The target is glutathione peroxidase from Oceanospirillaceae.

Target sequence: MSDKPELPNQLSVNPKSKFYAEEYFEHEIGIRLNGKERNDVEEYCISEGWVKISSPVAKDRFGRPMLVKLKGTVEAYYK

Starting minibinder sequence: GPNEKQEVEIVYRAPRERIPLFFVVPEKKADEAIVRILRAIQRNERKSAERIQRILLRILREFGADPNYHEIEIEVEEGGRRRVRRIRIRRQ

Predicted structure:
Amino acid sequence: MSDKPELPNQLSVNPKSKFYAEEYFEHEIGIRLNGKERNDVEEYCISEGWVKISSPVAKDRFGRPMLVKLKGTVEAYYK
Amino acid sequence: GPNEKQEVEIVYRAPRERIPLFFVVPEKKADEAIVRILRAIQRNERKSAERIQRILLRILREFGADPNYHEIEIEVEEGGRRRVRRIRIRRQ
């Protein structure tokens, strides 16, 4: 019997997001977008078909992060 | 397949508002295009909206962006006032 809860439709690693839920992060989570694994995902939504990834560039000169959303078929799984 | 495309939305957060940018590029080029767009926004945030638009359109063209599926809306703060600049690139 697995002690891993079923992964939700939408989940964020950001504690300030309403889609953050600490119980899911006791194990490593893998994300695939269009069948390809990504390791830079900060939030996903399976039903809407998108992932938000970490900005690949430094923050702007005022310390503000830019948000990037990629659309496609999303799979979430425990590694 | 090898011709798969990636839809991208970038949200640049100005001090008080979100500025969405939408574009579609070949999947193989998406990560590189995202870096180029983000860096261009950062390097040029003090320039006029028209200049920024021209830079972003040139970058999108370099990455094979679908000319029938661009929608660029940029709001910048100029002289303490907010201005919205819109580009809609239509199907030819």

All structures and binding outcomes here are computed predictions, so experiments might show something different.

Would you expect I34E and Q42Y to help this binder engage the target? No, they are predicted to hinder engagement. In the starting binder's first helix, I34 rests against target P56 and V68, while Q42 touches target M66 and hydrogen-bonds to the backbone of A58 and K59. The edited binder cannot be placed reliably. A charge on a nonpolar patch and the loss of glutamine's amide could each be costly.

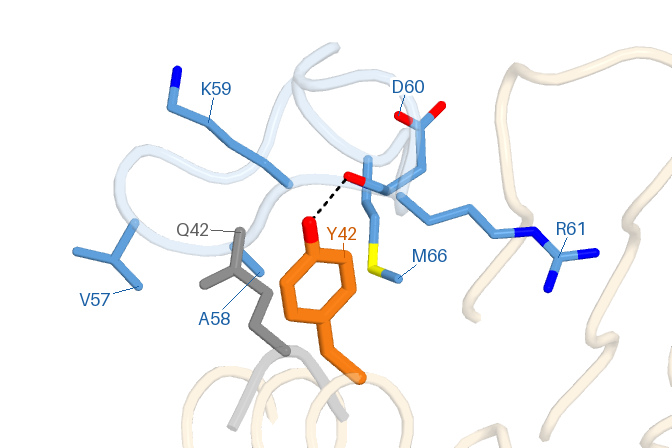
Q42Y is shown near target A58, K59 and M66, with the old side chain gray, the new one orange and target residues blue. Each close-up shows one of several predicted models, with close polar atoms joined by dashes; the description keeps to bonds found in a majority of the models.

Does the design with V11A, A14F and R39A bind more tightly or more loosely than the start? Neither; it is predicted to bind about as well, and is set aside. Binder V11 pairs with target L67 through its backbone, which alanine could also do. Binder A14 only grazes target R64, and R39 leans on target V57. These side chains may be dispensable, though the new design's position on the target is uncertain.

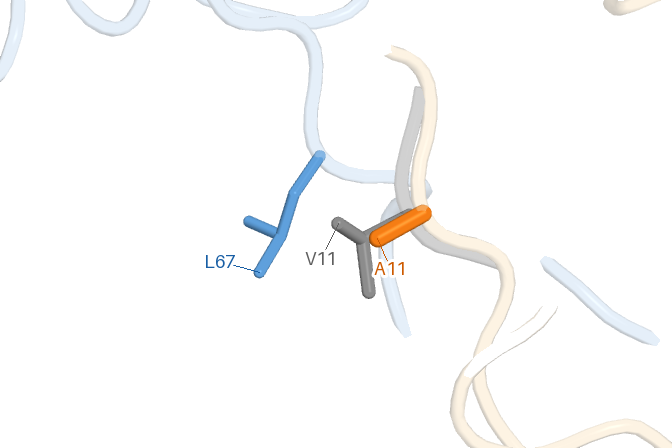
V11A is shown beside target L67.

How does the design with V11I and I89S fare against the start? It is predicted to fare better and becomes the best design so far. Binder I11 keeps the backbone hydrogen bond to target L67, and its neighbour Y12 gains contact with target D60. Isoleucine suits a strand, as valine does, and offers more nonpolar surface. Binder position 89 has no lasting contact before or after, but either edit could be responsible.

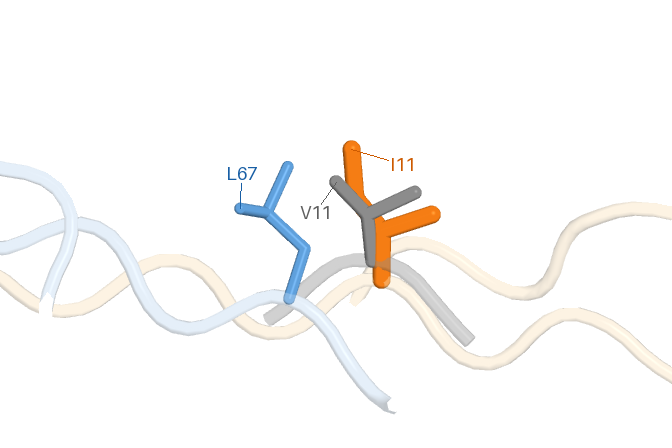
V11I is shown beside target L67.

Do V8I and E45D bring stronger binding than the best design so far? No, predicted binding is about the same, and neither is kept. Binder position 8 still lies against target L70. The shorter D45 retains the salt bridge to target R61 but no longer nestles against it. Elsewhere, binder Q42 gains contact with target M66 while Y12 loses target D60. Both edits preserve side-chain character, which may explain the tie.

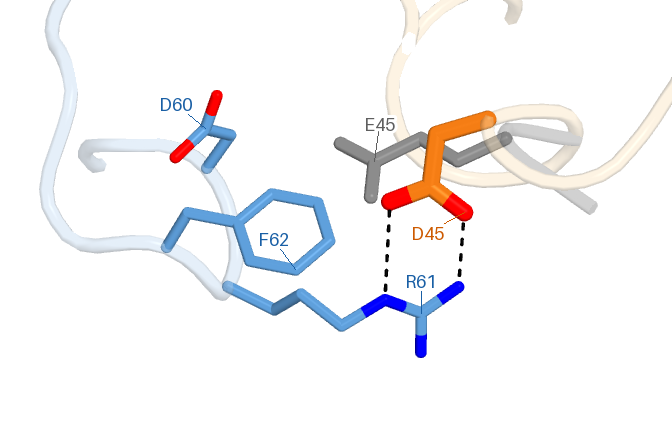
E45D is shown with target D60, R61 and F62.

Following Y12H and P15I, how does the binder compare with the best design so far? Its predicted binding is far worse. Binder Y12 had lain against target D60 and M66, while P15 only brushed target F62 and R64. No dependable arrangement emerges afterwards. The smaller, more polar histidine may cover methionine poorly, or removing proline may loosen the binder's loop.

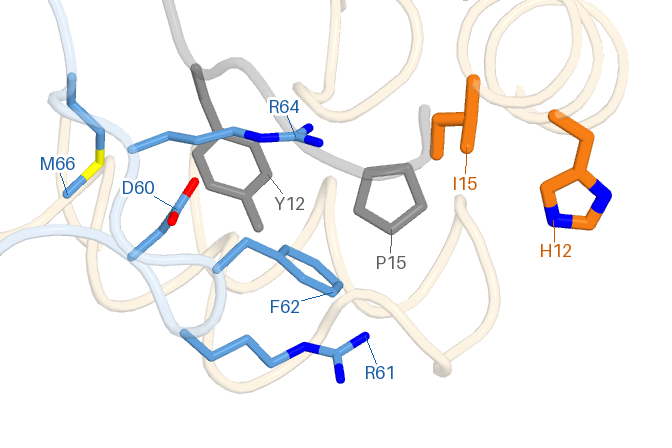
Y12H and P15I are overlaid on the earlier pose, near target D60, F62, R64 and M66.

If you were considering a design with E7D, I10M and D31Y, should you expect better or worse binding? Far worse than the best design so far, by prediction, with no clear placement. Previously, binder E7 paired with the backbone of target K71, I10 touched target V68, and D31 formed a salt bridge with target R38. Aspartate favors strands less than glutamate, methionine is more flexible than isoleucine, and tyrosine lacks the negative charge, so all three could contribute.

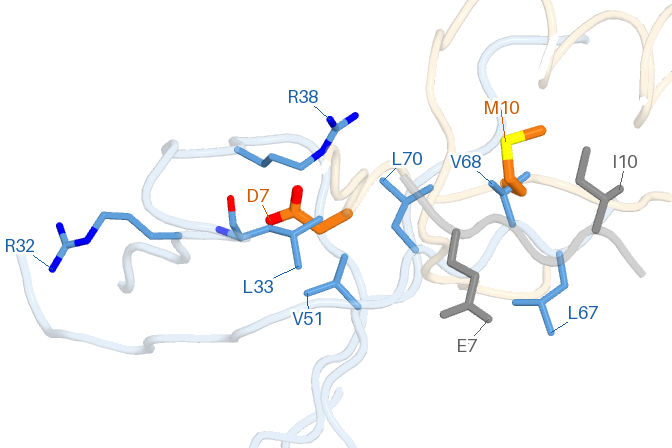
E7D and I10M are overlaid on the earlier pose, with target residues including L67, V68 and L70.

Should E9I and I11K help the best design so far engage the target? No, they are expected to hinder it greatly. Binder E9 and I11 had paired with the backbone of target K69 and L67, and E9 also formed a salt bridge with that lysine. The new contacts are uncertain, but removing an acid and adding a lysine plausibly suits this positively charged target strand poorly.

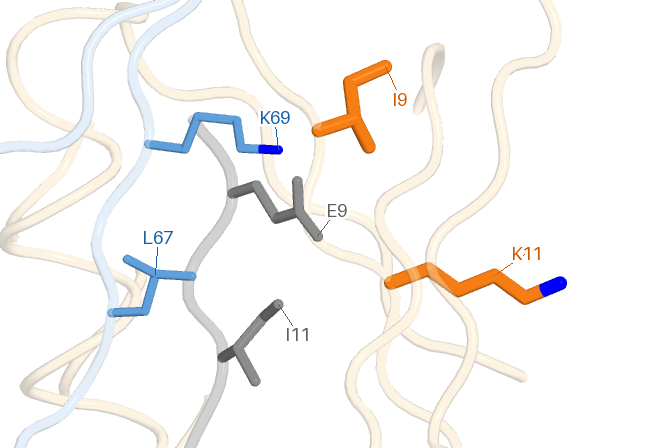
E9I and I11K are overlaid on the earlier pose, beside target L67 and K69.

With Q6E and A14I, is binding tighter or looser than in the best design so far? It is predicted to be much looser, and the binder finds no convincing position. Binder Q6 had touched target L70 and hydrogen-bonded to the backbone of K71. Glutamate lacks glutamine's side-chain hydrogen-bond donor, which might matter here. Alternatively, isoleucine may crowd the spot where binder A14 just reaches target R64.

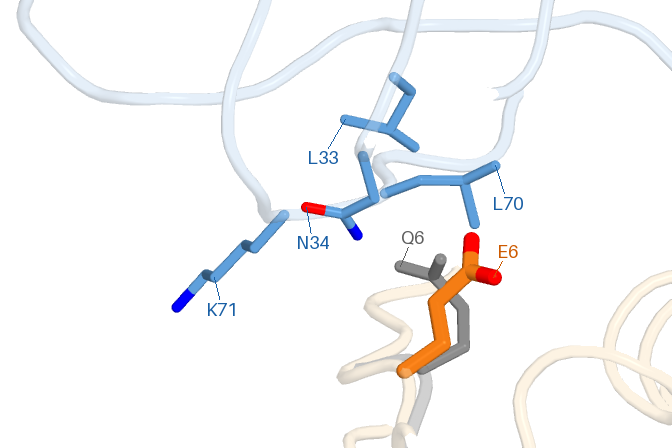
Q6E is shown with target L33, N34, L70 and K71.

How does a design with L38P and E45M fare against the best design so far? It fares far worse in the prediction, with no trustworthy placement. Binder L38 had sat among target P56, V57, M66 and V68, and E45 had formed a salt bridge with target R61. Proline probably both disrupts the helix and leaves that nonpolar patch poorly covered, while methionine cannot pair with a charge.

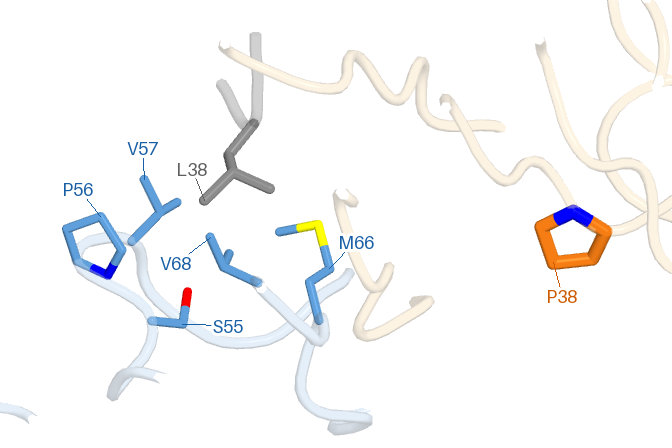
L38P is overlaid on the earlier pose, among target P56, V57, M66 and V68.

Do R13V and F22V strengthen binding? No, predicted binding roughly matches the best design so far, which stays unchanged. Binder R13 scarcely reached the target, whereas V13 makes a backbone hydrogen bond to target R64. Binder position 22 has no stable contact either way. Among other shifts, binder E9 moves its salt bridge from target K69 to K71, and binder Q42 loses its bond to target K59. Gains and losses may cancel.

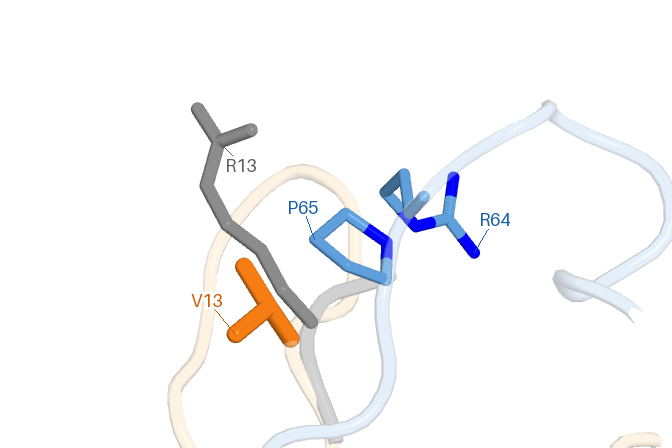
R13V is shown beside target R64 and P65.

After I10Y and A14Q, how does the binder compare with the best design so far? It is predicted to bind far worse, and its new contacts cannot be trusted. Binder I10 had rested on target V68, with A14 just reaching target R64. Both replacements are larger and more polar, so crowding along the paired strands is a reasonable guess.

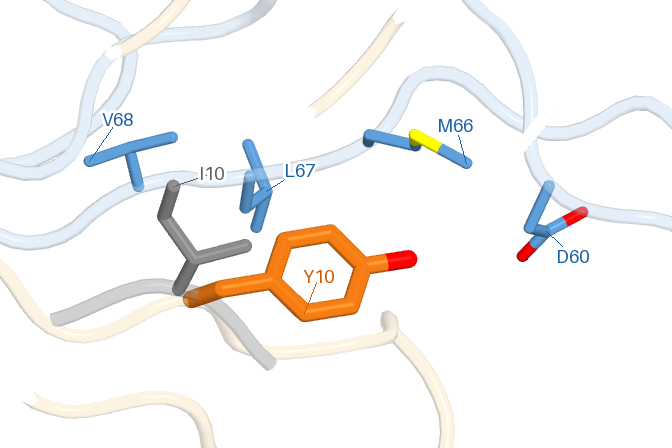
I10Y is shown with target D60, M66, L67 and V68.

Suppose you could order the design with F22R and I41L: would it bind better or worse than the best design so far? Far better, according to the prediction, and both edits are carried forward. Neither position holds a steady contact with the target just before or after the change. Binder Y12 even loses its contact with target D60, and Q42 its bond to target K59. The contacts do not explain this gain; an effect on the binder's own fold is possible.

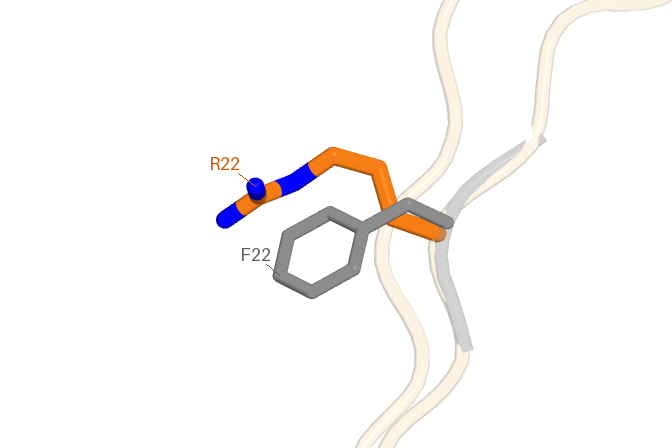
F22R is shown with no target residue close enough to draw.

Would you expect R13V, R54E and Y69F to help the best design so far? Yes, they are predicted to help, and all three are kept. Binder V13 lightly touches target P65 as well as R64, which the arginine also grazed. Binder positions 54 and 69 make no lasting contact. Valine may steady the strand, but R13V gave no gain alongside F22V, so it cannot simply take the credit.

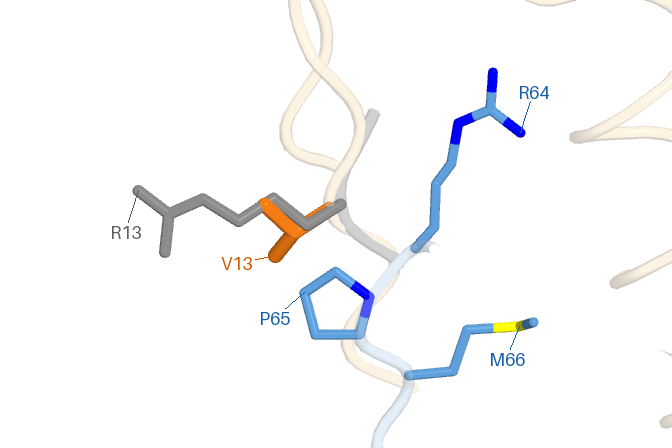
R13V is shown with target R64, P65 and M66.

Do P20H and E71M make binding tighter or looser than in the best design so far? Tighter, as modelled, and both are carried forward. Neither position engages the target steadily, before or after. Elsewhere, binder V13 gains a backbone hydrogen bond with target P65 and P15 settles against target R64, while I10 loses contact with target V68. The edits may indirectly extend the strand pairing.

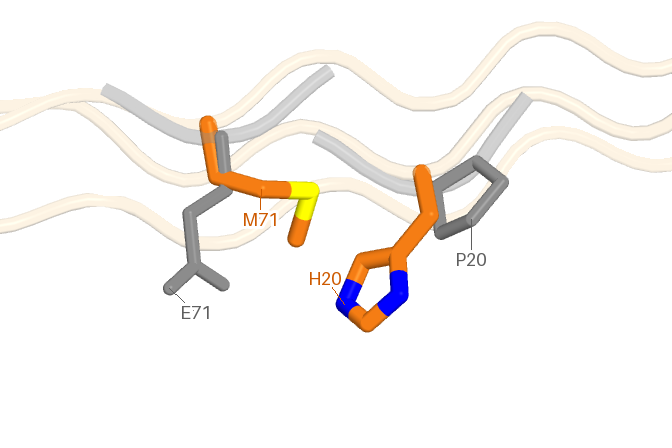
P20H and E71M are shown with no target residue close enough to draw.

How does the design with K28E and F69G fare against the best design so far? It is predicted to fare about equally, so neither edit is kept. Neither the old nor the new residues hold on to the target, although binder Y12 gains contact with target R64. The tie suggests that an aromatic ring at binder position 69 is not essential.

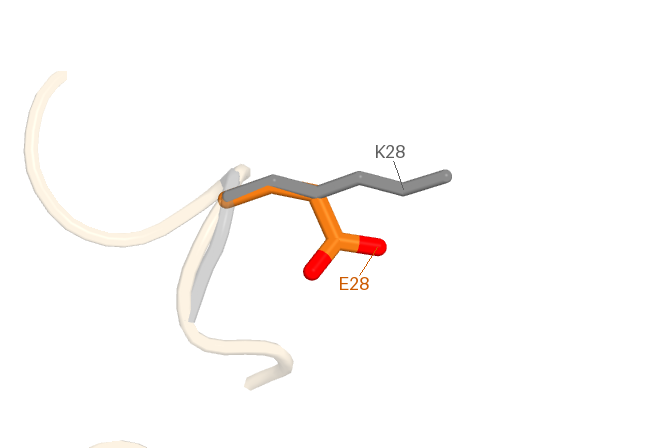
K28E is shown with no target residue close enough to draw.

Do V8E and I34Y bring stronger binding than the best design so far? No, predicted binding weakens sharply, and no reliable complex emerges. Binder V8 had touched target L70, and I34 had fitted against target P56 and V68. Glutamate may be too polar where valine and isoleucine both serve, and tyrosine may fit poorly on a patch suited to a smaller nonpolar side chain.

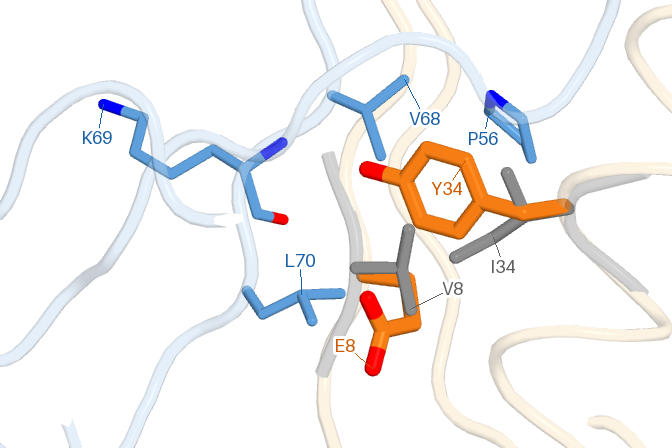
I34Y and V8E are overlaid on the earlier pose, near target P56, V68 and L70.

The best design overall carries V11I, R13V, P20H, F22R, I41L, R54E, Y69F, E71M and I89S. It is predicted to bind far better than the start, with a confidently modelled interface.

Final sequence: GPNEKQEVEIIYVAPRERIHLRFVVPEKKADEAIVRILRALQRNERKSAERIQEILLRILREFGADPNFHMIEIEVEEGGRRRVRRIRSRRQ

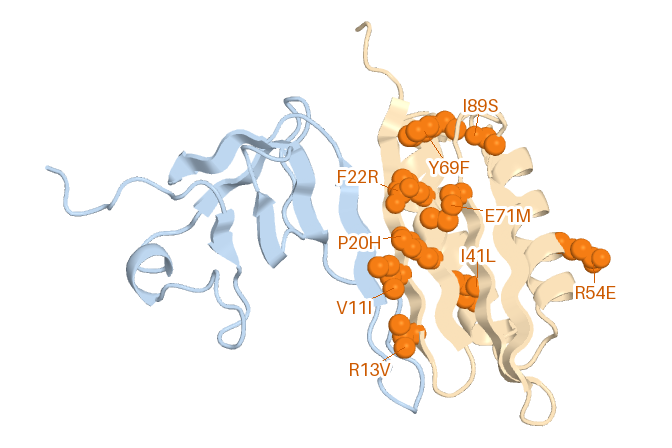
The final complex shows the target in pale blue and the binder in pale orange, with side chains that differ from the start as orange spheres.

The predictions favor a binder strand whose backbone pairs with target K71, K69, L67 and P65, here through binder E7, E9, I11 and V13. The glutamates complement the target's lysines, while branched nonpolar residues at binder positions 8, 11 and 13 cover target L70, L67 and P65. Binder Q6 offers an amide to the target backbone, and Y12 an aromatic ring to target M66.

On the binder's helix, they favor aliphatic I34, V35 and L38 against the patch formed by target P56, V57, M66 and V68. Around it, binder Q42 hydrogen-bonds to target A58, and acidic E27, D31 and loop residue E45 pair with target K36, R38 and R64.

Because edits always came together, the cautions are inferences. The predictions favor keeping binder I10 and a small residue at position 14, and avoiding charged or bulky replacements on the nonpolar patches, proline in the helix, and loss of the acids facing the target's basic residues. Positions outside the interface also deserve attention, since every predicted improvement included at least one.